Biochemist: This site mixes exposed hydrophobic helix side chains with charged residues and a loop whose backbone offers hydrogen bonds. How does a nanobody cover the greasy part while satisfying the polar groups? The target is a two-component system response regulator from Termititenax.

Target sequence: MAHKIFIIDDEKSILFLSKAILVTAGYSVSTESDSTRAYQAVLNAKPDLILMDIAMPEVNGIELARNIRANPTLKDTHIFALTGMPELINEHNRIYFEKIIIKPFHMDSLLAELKNFFAGQIVAAYAEKK

Starting nanobody: QVQLVESGGGLVQAGGSLRLSCAASGRADGLFLIGWFRQAPGKEREIVGAIAWNSGFEYYADSVRGRVTISRDYAQNTVYLQMNSLKPEDTAVYYCAALNPLGLYFSEFSLAYDYWGQGTQVTVSS

In silico complex, binder last:
């Protein structure tokens, strides 16, 4: 069963590239370019991981991440921040994110981060069942 | 190691249609992303659209959305750009390009294409 990744970024060319790469790598991928619709779209999809651009117009990614963390039906959804403005993340809002990936980054580095993250999730789930 | 050859350009009246072709030769299994770009006189080169070779996912720039379609012919290693309802402002040299995504910086999408064709002229008369 493929891991479900949801990508949120207002730049449609970035969504296209990321989706094409991640689907080829074996992930199930959904995207949203409209930050005002992103929360409901995530709630409907219930993804395993969100790749979220922080500096979006309309609704910023910090506020969106806070709302996702506050919803218990999304308790198993994890969030990676993808940002060219890491200064927007501070000690108070850092807790919403599993990882913070600073733009620009190599796509092969993102693939390695995802592979490592999901491998660690399998190990953690296995240990909890014991 | 991939060569790209565009064809199908020409003179067309406003409202008309053209189909451009991008034939790839060399290592076809290295194709991942094929993009179409255009450059009008005095302007910067801009993306028109792109297709992911294996998955078939398509991207279109807002300036052409609804008027162009990208498709592929797997047997001939060819990508097509079908352009409809052409306007004089579509006059440009059209290029195809191939992308290797593994070395790509996320924010440098338009600068990362490894292989470019020589271009084909499209002229739309009013």
């Amino acid at each position: 069963m493929a891991h479900k990744i949801f990508i949120i970024d207002d730049e449609k060319s970035i969504l296209f590239l990321s989706k094409a790469i991640l689907v080829t790598a074996g992930y199930s991928v959904s995207t949203e370019s409209d930050s005002t619709r992103a929360y409901q779209a995530v709630l409907n999809a219930k993804p395993d991981l969100i790749l979220m651009d922080i500096a979006m117009p309309e609704v910023n990614g910090i506020e969106l991440a806070r709302n996702i963390r506050a919803n218990p039906t999304l308790k198993d959804t994890h969030i990676f921040a993808l940002t060219g403005m890491p200064e927007l993340i501070n000690e108070h809002n850092r807790i919403y994110f599993e990882k913070i990936i600073i733009k620009p980054f190599h796509m092969d580095s993102l693939l390695a981060e995802l592979k490592n993250f999901f491998a660690g999730q399998i190990v953690a789930a296995y240990a909890e069942k014991k | 190691q991939v060569q790209l050859v565009e064809s199908g350009g020409g003179l067309v009246q406003a409202g008309g249609s053209l189909r451009l072709s991008c034939a790839a030769s060399g290592r076809a299994d290295g194709l991942f992303l094929i993009g179409w770009f255009r450059q009008a006189p005095g302007k910067e080169r801009e993306i028109v659209g792109a297709i992911a070779w294996n998955s078939g996912f398509e991207y279109y720039a807002d300036s052409v959305r609804g008027r162009v379609t990208i498709s592929r012919d797997y047997a001939q290693n060819t990508v097509y750009l079908q352009m409809n309802s052409l306007k004089p402002e579509d006059t440009a040299v059209y290029y195809c390009a191939a992308l290797n995504p593994l070395g790509l910086y996320f924010s440098e999408f338009s600068l990362a294409y490894d292989y470019w064709g020589q271009g084909t002229q499209v002229t739309v008369s009013s």

Structural biologist: All structures and binding outcomes here are computed, not measured. Numbering runs sequentially along each chain, without an antibody scheme. Initially, the binder's CDR2 surrounds target F16, while CDR3 reaches across the same helix to the target loop around F105.

Biochemist: What does L99M+P101F+F109Y do in CDR3?

Structural biologist: The modelled interface deteriorates sharply, with no reliable placement of the binder. Originally L99 grazes target L17, P101 meets I21, and F109 covers S13, F16 and L17. Added bulk may crowd this helix, but the substitutions cannot be separated.

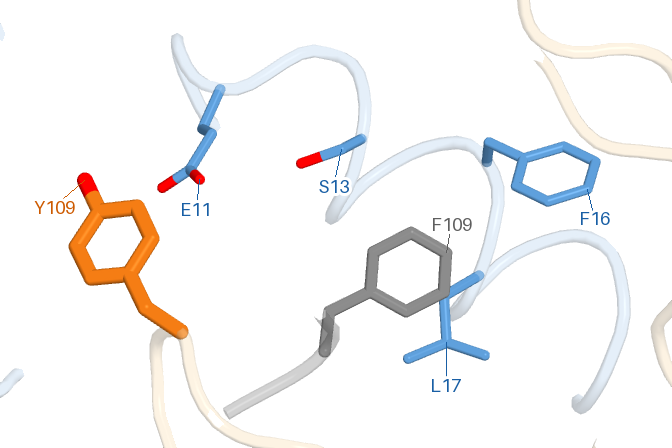
F109Y overlaid on the earlier pose near target S13, F16 and L17, with the old side chain gray, the new orange and target residues blue. Dashes in these pictures mark polar contacts in a single prediction; a bond that most other predictions lack is treated as absent in the text.

Biochemist: And Y105M+F106Y+F109I, also in CDR3?

Structural biologist: The modelled interface improves, making this the working design. Binder Y106 keeps its backbone hydrogen bond with target F105, reaches L82 and gains a hydrogen bond to D9, an acid suited to its hydroxyl. Binder M105 still lies along target P104, F105 and H106, without tyrosine's hydrogen bond. I109 gives up L17 but makes a backbone hydrogen bond to S13. The credit belongs to the set.

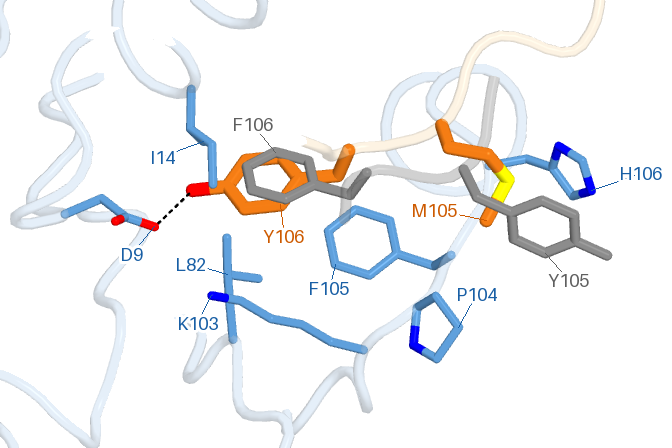
F106Y and Y105M beside target D9, L82, P104, F105 and H106.

Biochemist: What about A50F+F57L in CDR2?

Structural biologist: The modelled interface deteriorates badly, leaving the pose uncertain. A50 sits against target F16, while F57 spans F16, K19, A20 and V23. Phenylalanine may overfill the first position, or leucine cover too little from the second.

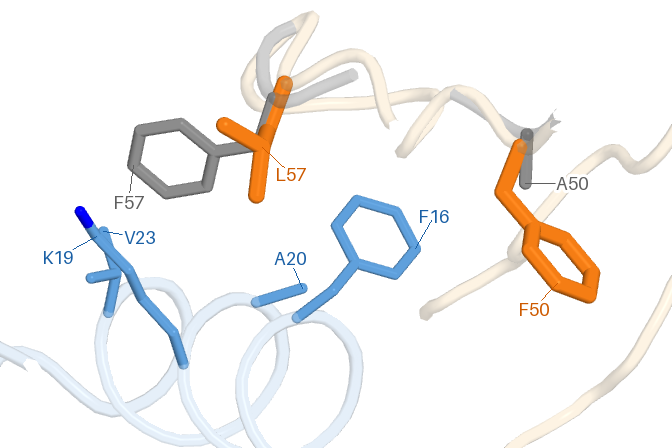
F57L and A50F overlaid on the earlier pose by target F16, K19, A20 and V23.

Biochemist: A52V alone, in the same loop?

Structural biologist: A large deterioration of the modelled interface follows, with no dependable pose. Alanine only brushes target F16 and A20, so its contacts do not explain this.

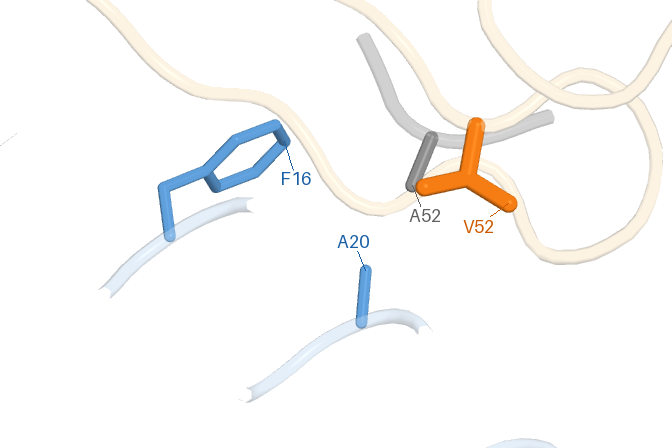
A52V near target F16 and A20.

Biochemist: How does Y59L fare?

Structural biologist: The modelled interface deteriorates severely, and the binder has no settled position. In CDR2, Y59 lies against target K12, S13 and F16. A broad ring with a polar tip probably suits this mixed patch better than leucine does.

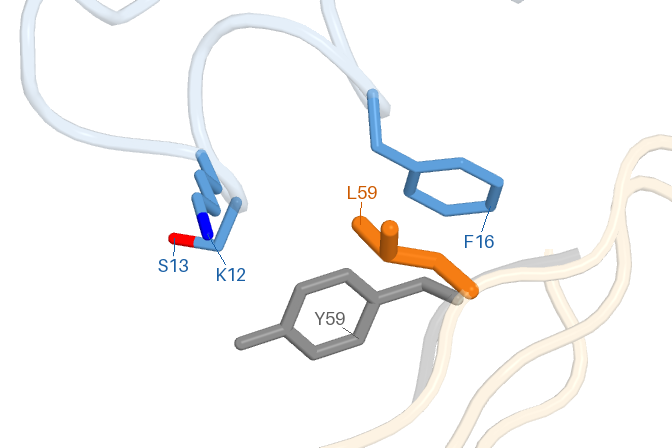
Y59L overlaid on the earlier pose beside target K12, S13 and F16.

Biochemist: Next, I51M+E58Y+Y106I?

Structural biologist: The modelled interface deteriorates greatly, and no trustworthy complex emerges. I51 and E58 in CDR2 only skim target F16. Binder Y106 reaches D9 and L82, so losing its length and hydroxyl is a plausible, unisolated cause.

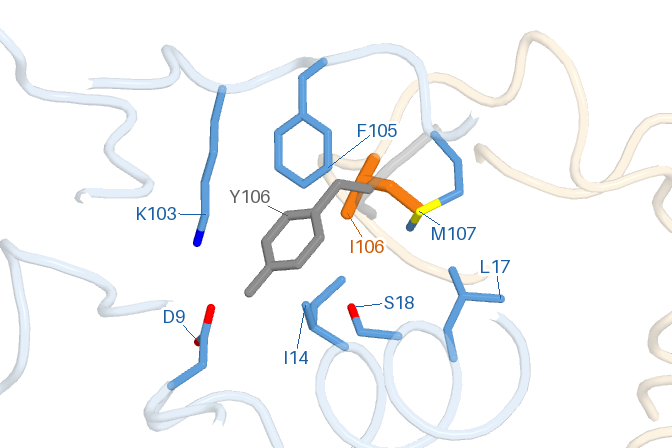
Y106I among target D9, I14, K103, F105 and M107.

Biochemist: What comes of A50F+S107R+I109S?

Structural biologist: A steep deterioration of the modelled interface, without a credible pose. The substitutions add bulk by target F16, put a charge where binder S107 grazes hydrophobic I14 and L17, and remove I109's nonpolar cover of F16. Any could contribute.

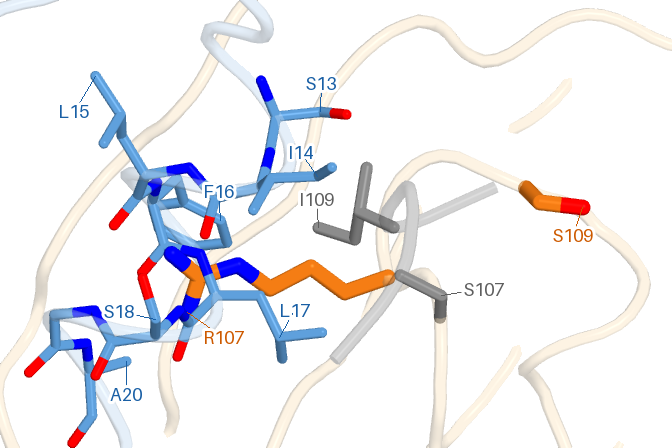
S107R and I109S overlaid on the earlier pose along target S13, I14, F16 and L17.

Biochemist: And L104V in CDR3?

Structural biologist: The modelled interface improves, and valine joins the working design. Like leucine, it touches target L17 and I21 and hydrogen-bonds backbone to backbone with M107. Binder I109 now reaches L17 too, suggesting that the shorter side chain lets the loop settle closer.

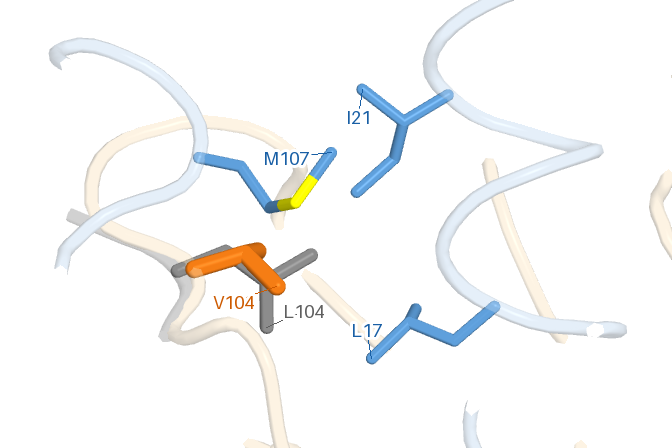
L104V beside target L17, I21 and M107.

Biochemist: What happens with P101L+A112N, both in CDR3?

Structural biologist: The modelled interface improves greatly, and both substitutions are carried forward. Proline merely grazed target D108, whereas leucine meets hydrophobic I21. Binder L31 gains target T24 and V104 gains M107, although F32 and V104 release I21. Position 112 has no consistent contact either way, so leucine is the likelier contributor, though it is not tried alone.

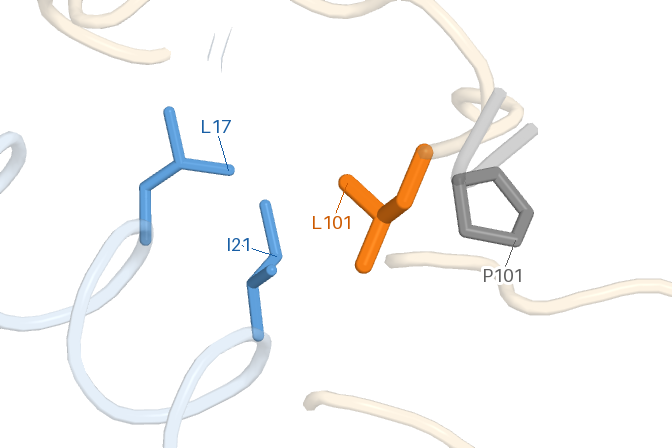
P101L near target L17 and I21.

Biochemist: Then A50Y+I51V+Y106M?

Structural biologist: The modelled interface deteriorates heavily, and the pose becomes unreliable. Binder I51 is marginal, but A50Y again puts a ring against target F16, and methionine at binder 106 cannot replace the hydroxyl that meets D9.

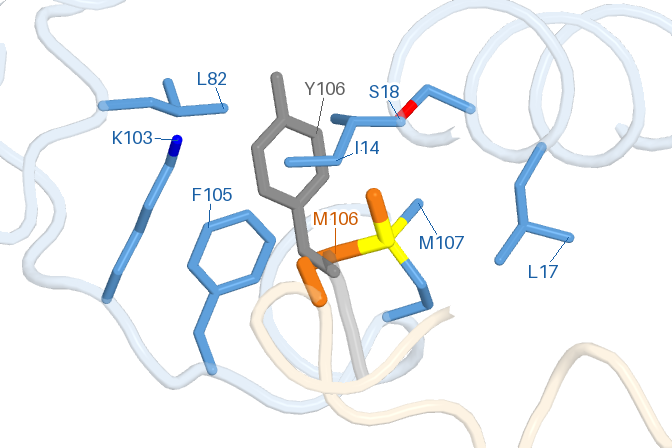
Y106M among target I14, S18, L82, F105 and M107.

Biochemist: What about A52V+L102K?

Structural biologist: The modelled interface is essentially unchanged, so the working design stays. Valine touches target F16, as alanine now does, and K102 just brushes D108, where leucine had no steady partner. Binder L101 gains L17, while A50 loses F16 and F57 loses K19. The cost of A52V evidently depends on the surrounding sequence.

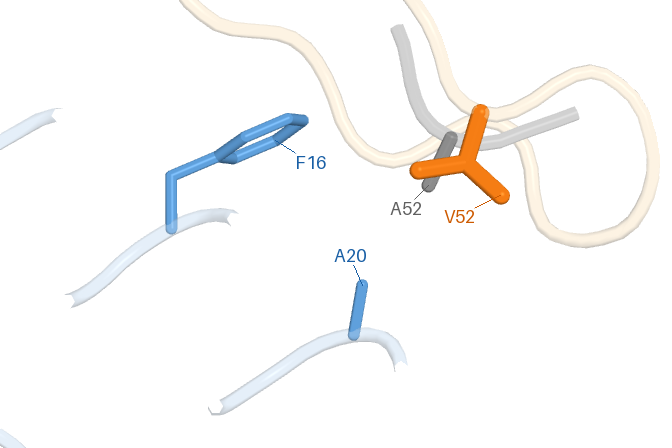
A52V beside target F16 and A20.

Biochemist: And F57Q+V104L+E108D?

Structural biologist: Here the modelled interface deteriorates substantially. Glutamine abandons F57's broad patch and only grazes target T24. Binder L104 keeps its backbone bond but shifts its packing from L17 and M107 to I21, and the shorter D108 loses target E11. Binder L101 also loses I21, and G103 its hydrogen bond to H106. Both CDR2 and CDR3 seem loosened.

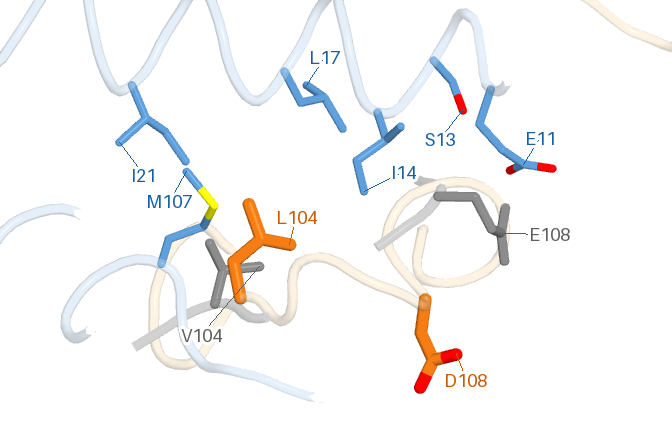
V104L and E108D near target E11, L17, I21 and M107.

Biochemist: How about L31P+Y59I+Y106I?

Structural biologist: The modelled interface deteriorates drastically, with no convincing placement. Proline constrains CDR1 where L31 meets target T24, and the binder loses the rings that reach F16 and D9. Blame cannot be apportioned.

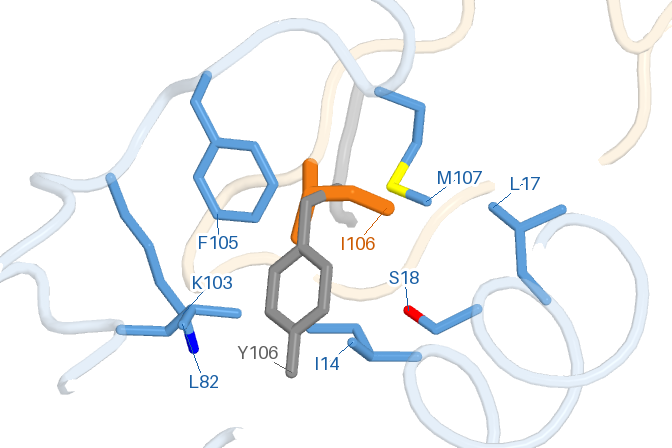
Y106I by target I14, L82, K103, F105 and M107.

Biochemist: Y59M+Y106G?

Structural biologist: Again the modelled interface deteriorates sharply and the pose is undetermined. Methionine lacks Y59's flat face for target F16, and glycine presumably leaves the space between I14, L82 and F105 empty.

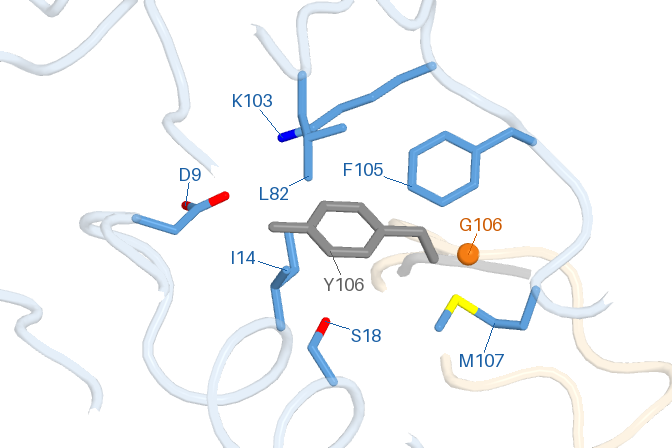
Y106G amid target D9, I14, L82 and F105.

Biochemist: What does A52L+V104I+E108I give?

Structural biologist: A major deterioration of the modelled interface, with no reliable arrangement. Side chains grow beside target F16 and beside L17 and M107, while a nonpolar one replaces the glutamate next to E11. Crowding is possible but unproven.

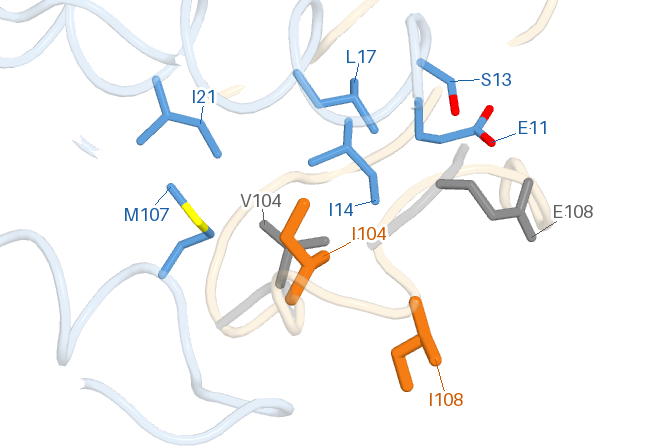
V104I and E108I near target E11, L17 and M107.

Biochemist: And A52V+S55G+Y106L?

Structural biologist: The modelled interface deteriorates considerably. Binder L106 retains the backbone bond with target F105 but no longer reaches D9, L82 or K103. In CDR2, position 52 moves from F16 to T24, G55 skims T24 rather than A20, and Y59 loses K12 and S13. The backbone bond alone seems insufficient to hold the fit.

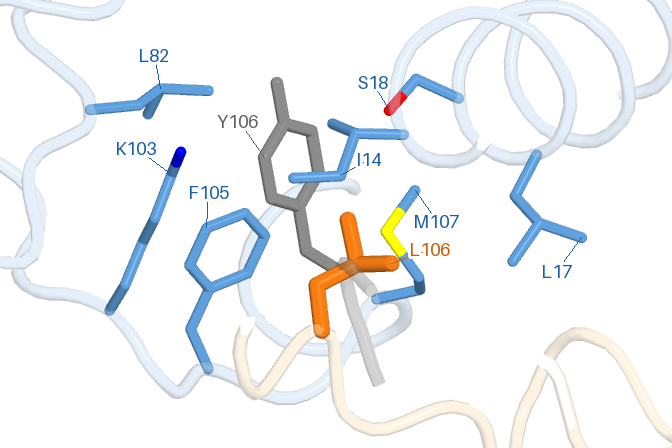
Y106L beside target I14, L17, L82, F105 and M107.

Biochemist: What of Y59M+G103N+M105N?

Structural biologist: The modelled interface deteriorates steeply, leaving the binder's position unclear. Besides removing the Y59 ring, this adds a side chain where G103's backbone bonds to target H106, and shortens binder M105 to a polar residue against P104 and F105. Each might disturb the fit.

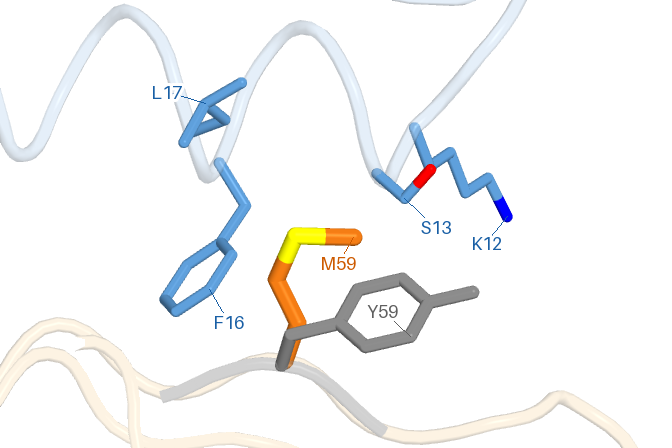
Y59M overlaid on the earlier pose near target K12, S13 and F16.

Biochemist: And A52I+M105L+I109Q?

Structural biologist: The modelled interface deteriorates strongly as the pose shifts. Binder I52 meets target A20 instead of F16, L105 loses P104, and Q109 keeps none of isoleucine's contacts. Binder F57 also leaves F16. A new hydrogen bond from S55 to target T24, and L111 touching L17, apparently cannot compensate.

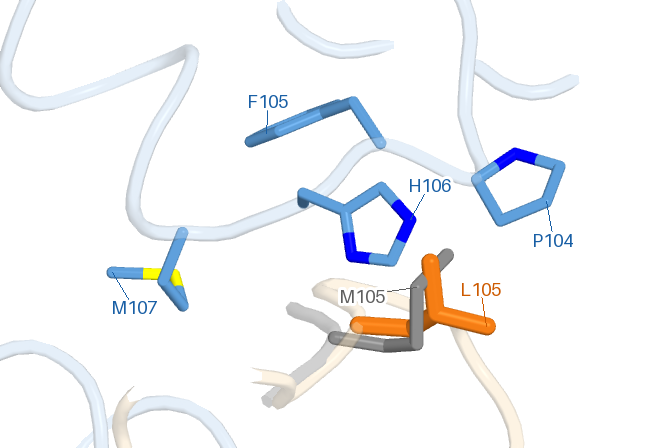
M105L along target P104, F105 and H106.

Biochemist: Which design is best overall, and what does this target want?

Structural biologist: The best carries P101L+L104V+Y105M+F106Y+F109I+A112N. Its predicted interface is confident and far better than the starting one.

Final nanobody: QVQLVESGGGLVQAGGSLRLSCAASGRADGLFLIGWFRQAPGKEREIVGAIAWNSGFEYYADSVRGRVTISRDYAQNTVYLQMNSLKPEDTAVYYCAALNLLGVMYSEISLNYDYWGQGTQVTVSS

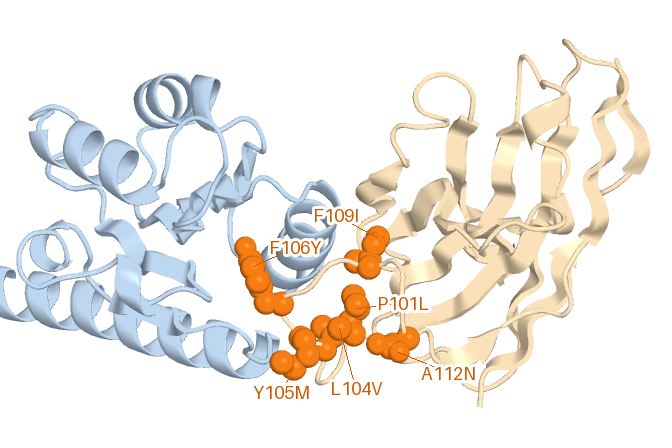
The final complex, with the target pale blue, the binder pale orange and side chains that differ from the start as orange spheres.

Structural biologist: The predictions favor surrounding target F16 with aromatic binder F57 and Y59, nonpolar L33 and I109, and small residues at 50 and 52. In CDR3, they favor leucine at 101 against target I21, compact valine at 104 against L17 and M107, and methionine at 105 along the target loop. Tyrosine at binder 106 combines hydrophobic packing with a hydroxyl for target D9. Backbone hydrogen bonds from binder G103, V104 and Y106 secure the loop, and framework D62 forms a salt bridge with target K12.

The predictions argue against rings at binder 50, nonaromatic residues at 57, 59 or 106, and small or amide-bearing polar residues at 109. Of those warnings, only the one at 59 rests on an isolated substitution; the others come from combinations.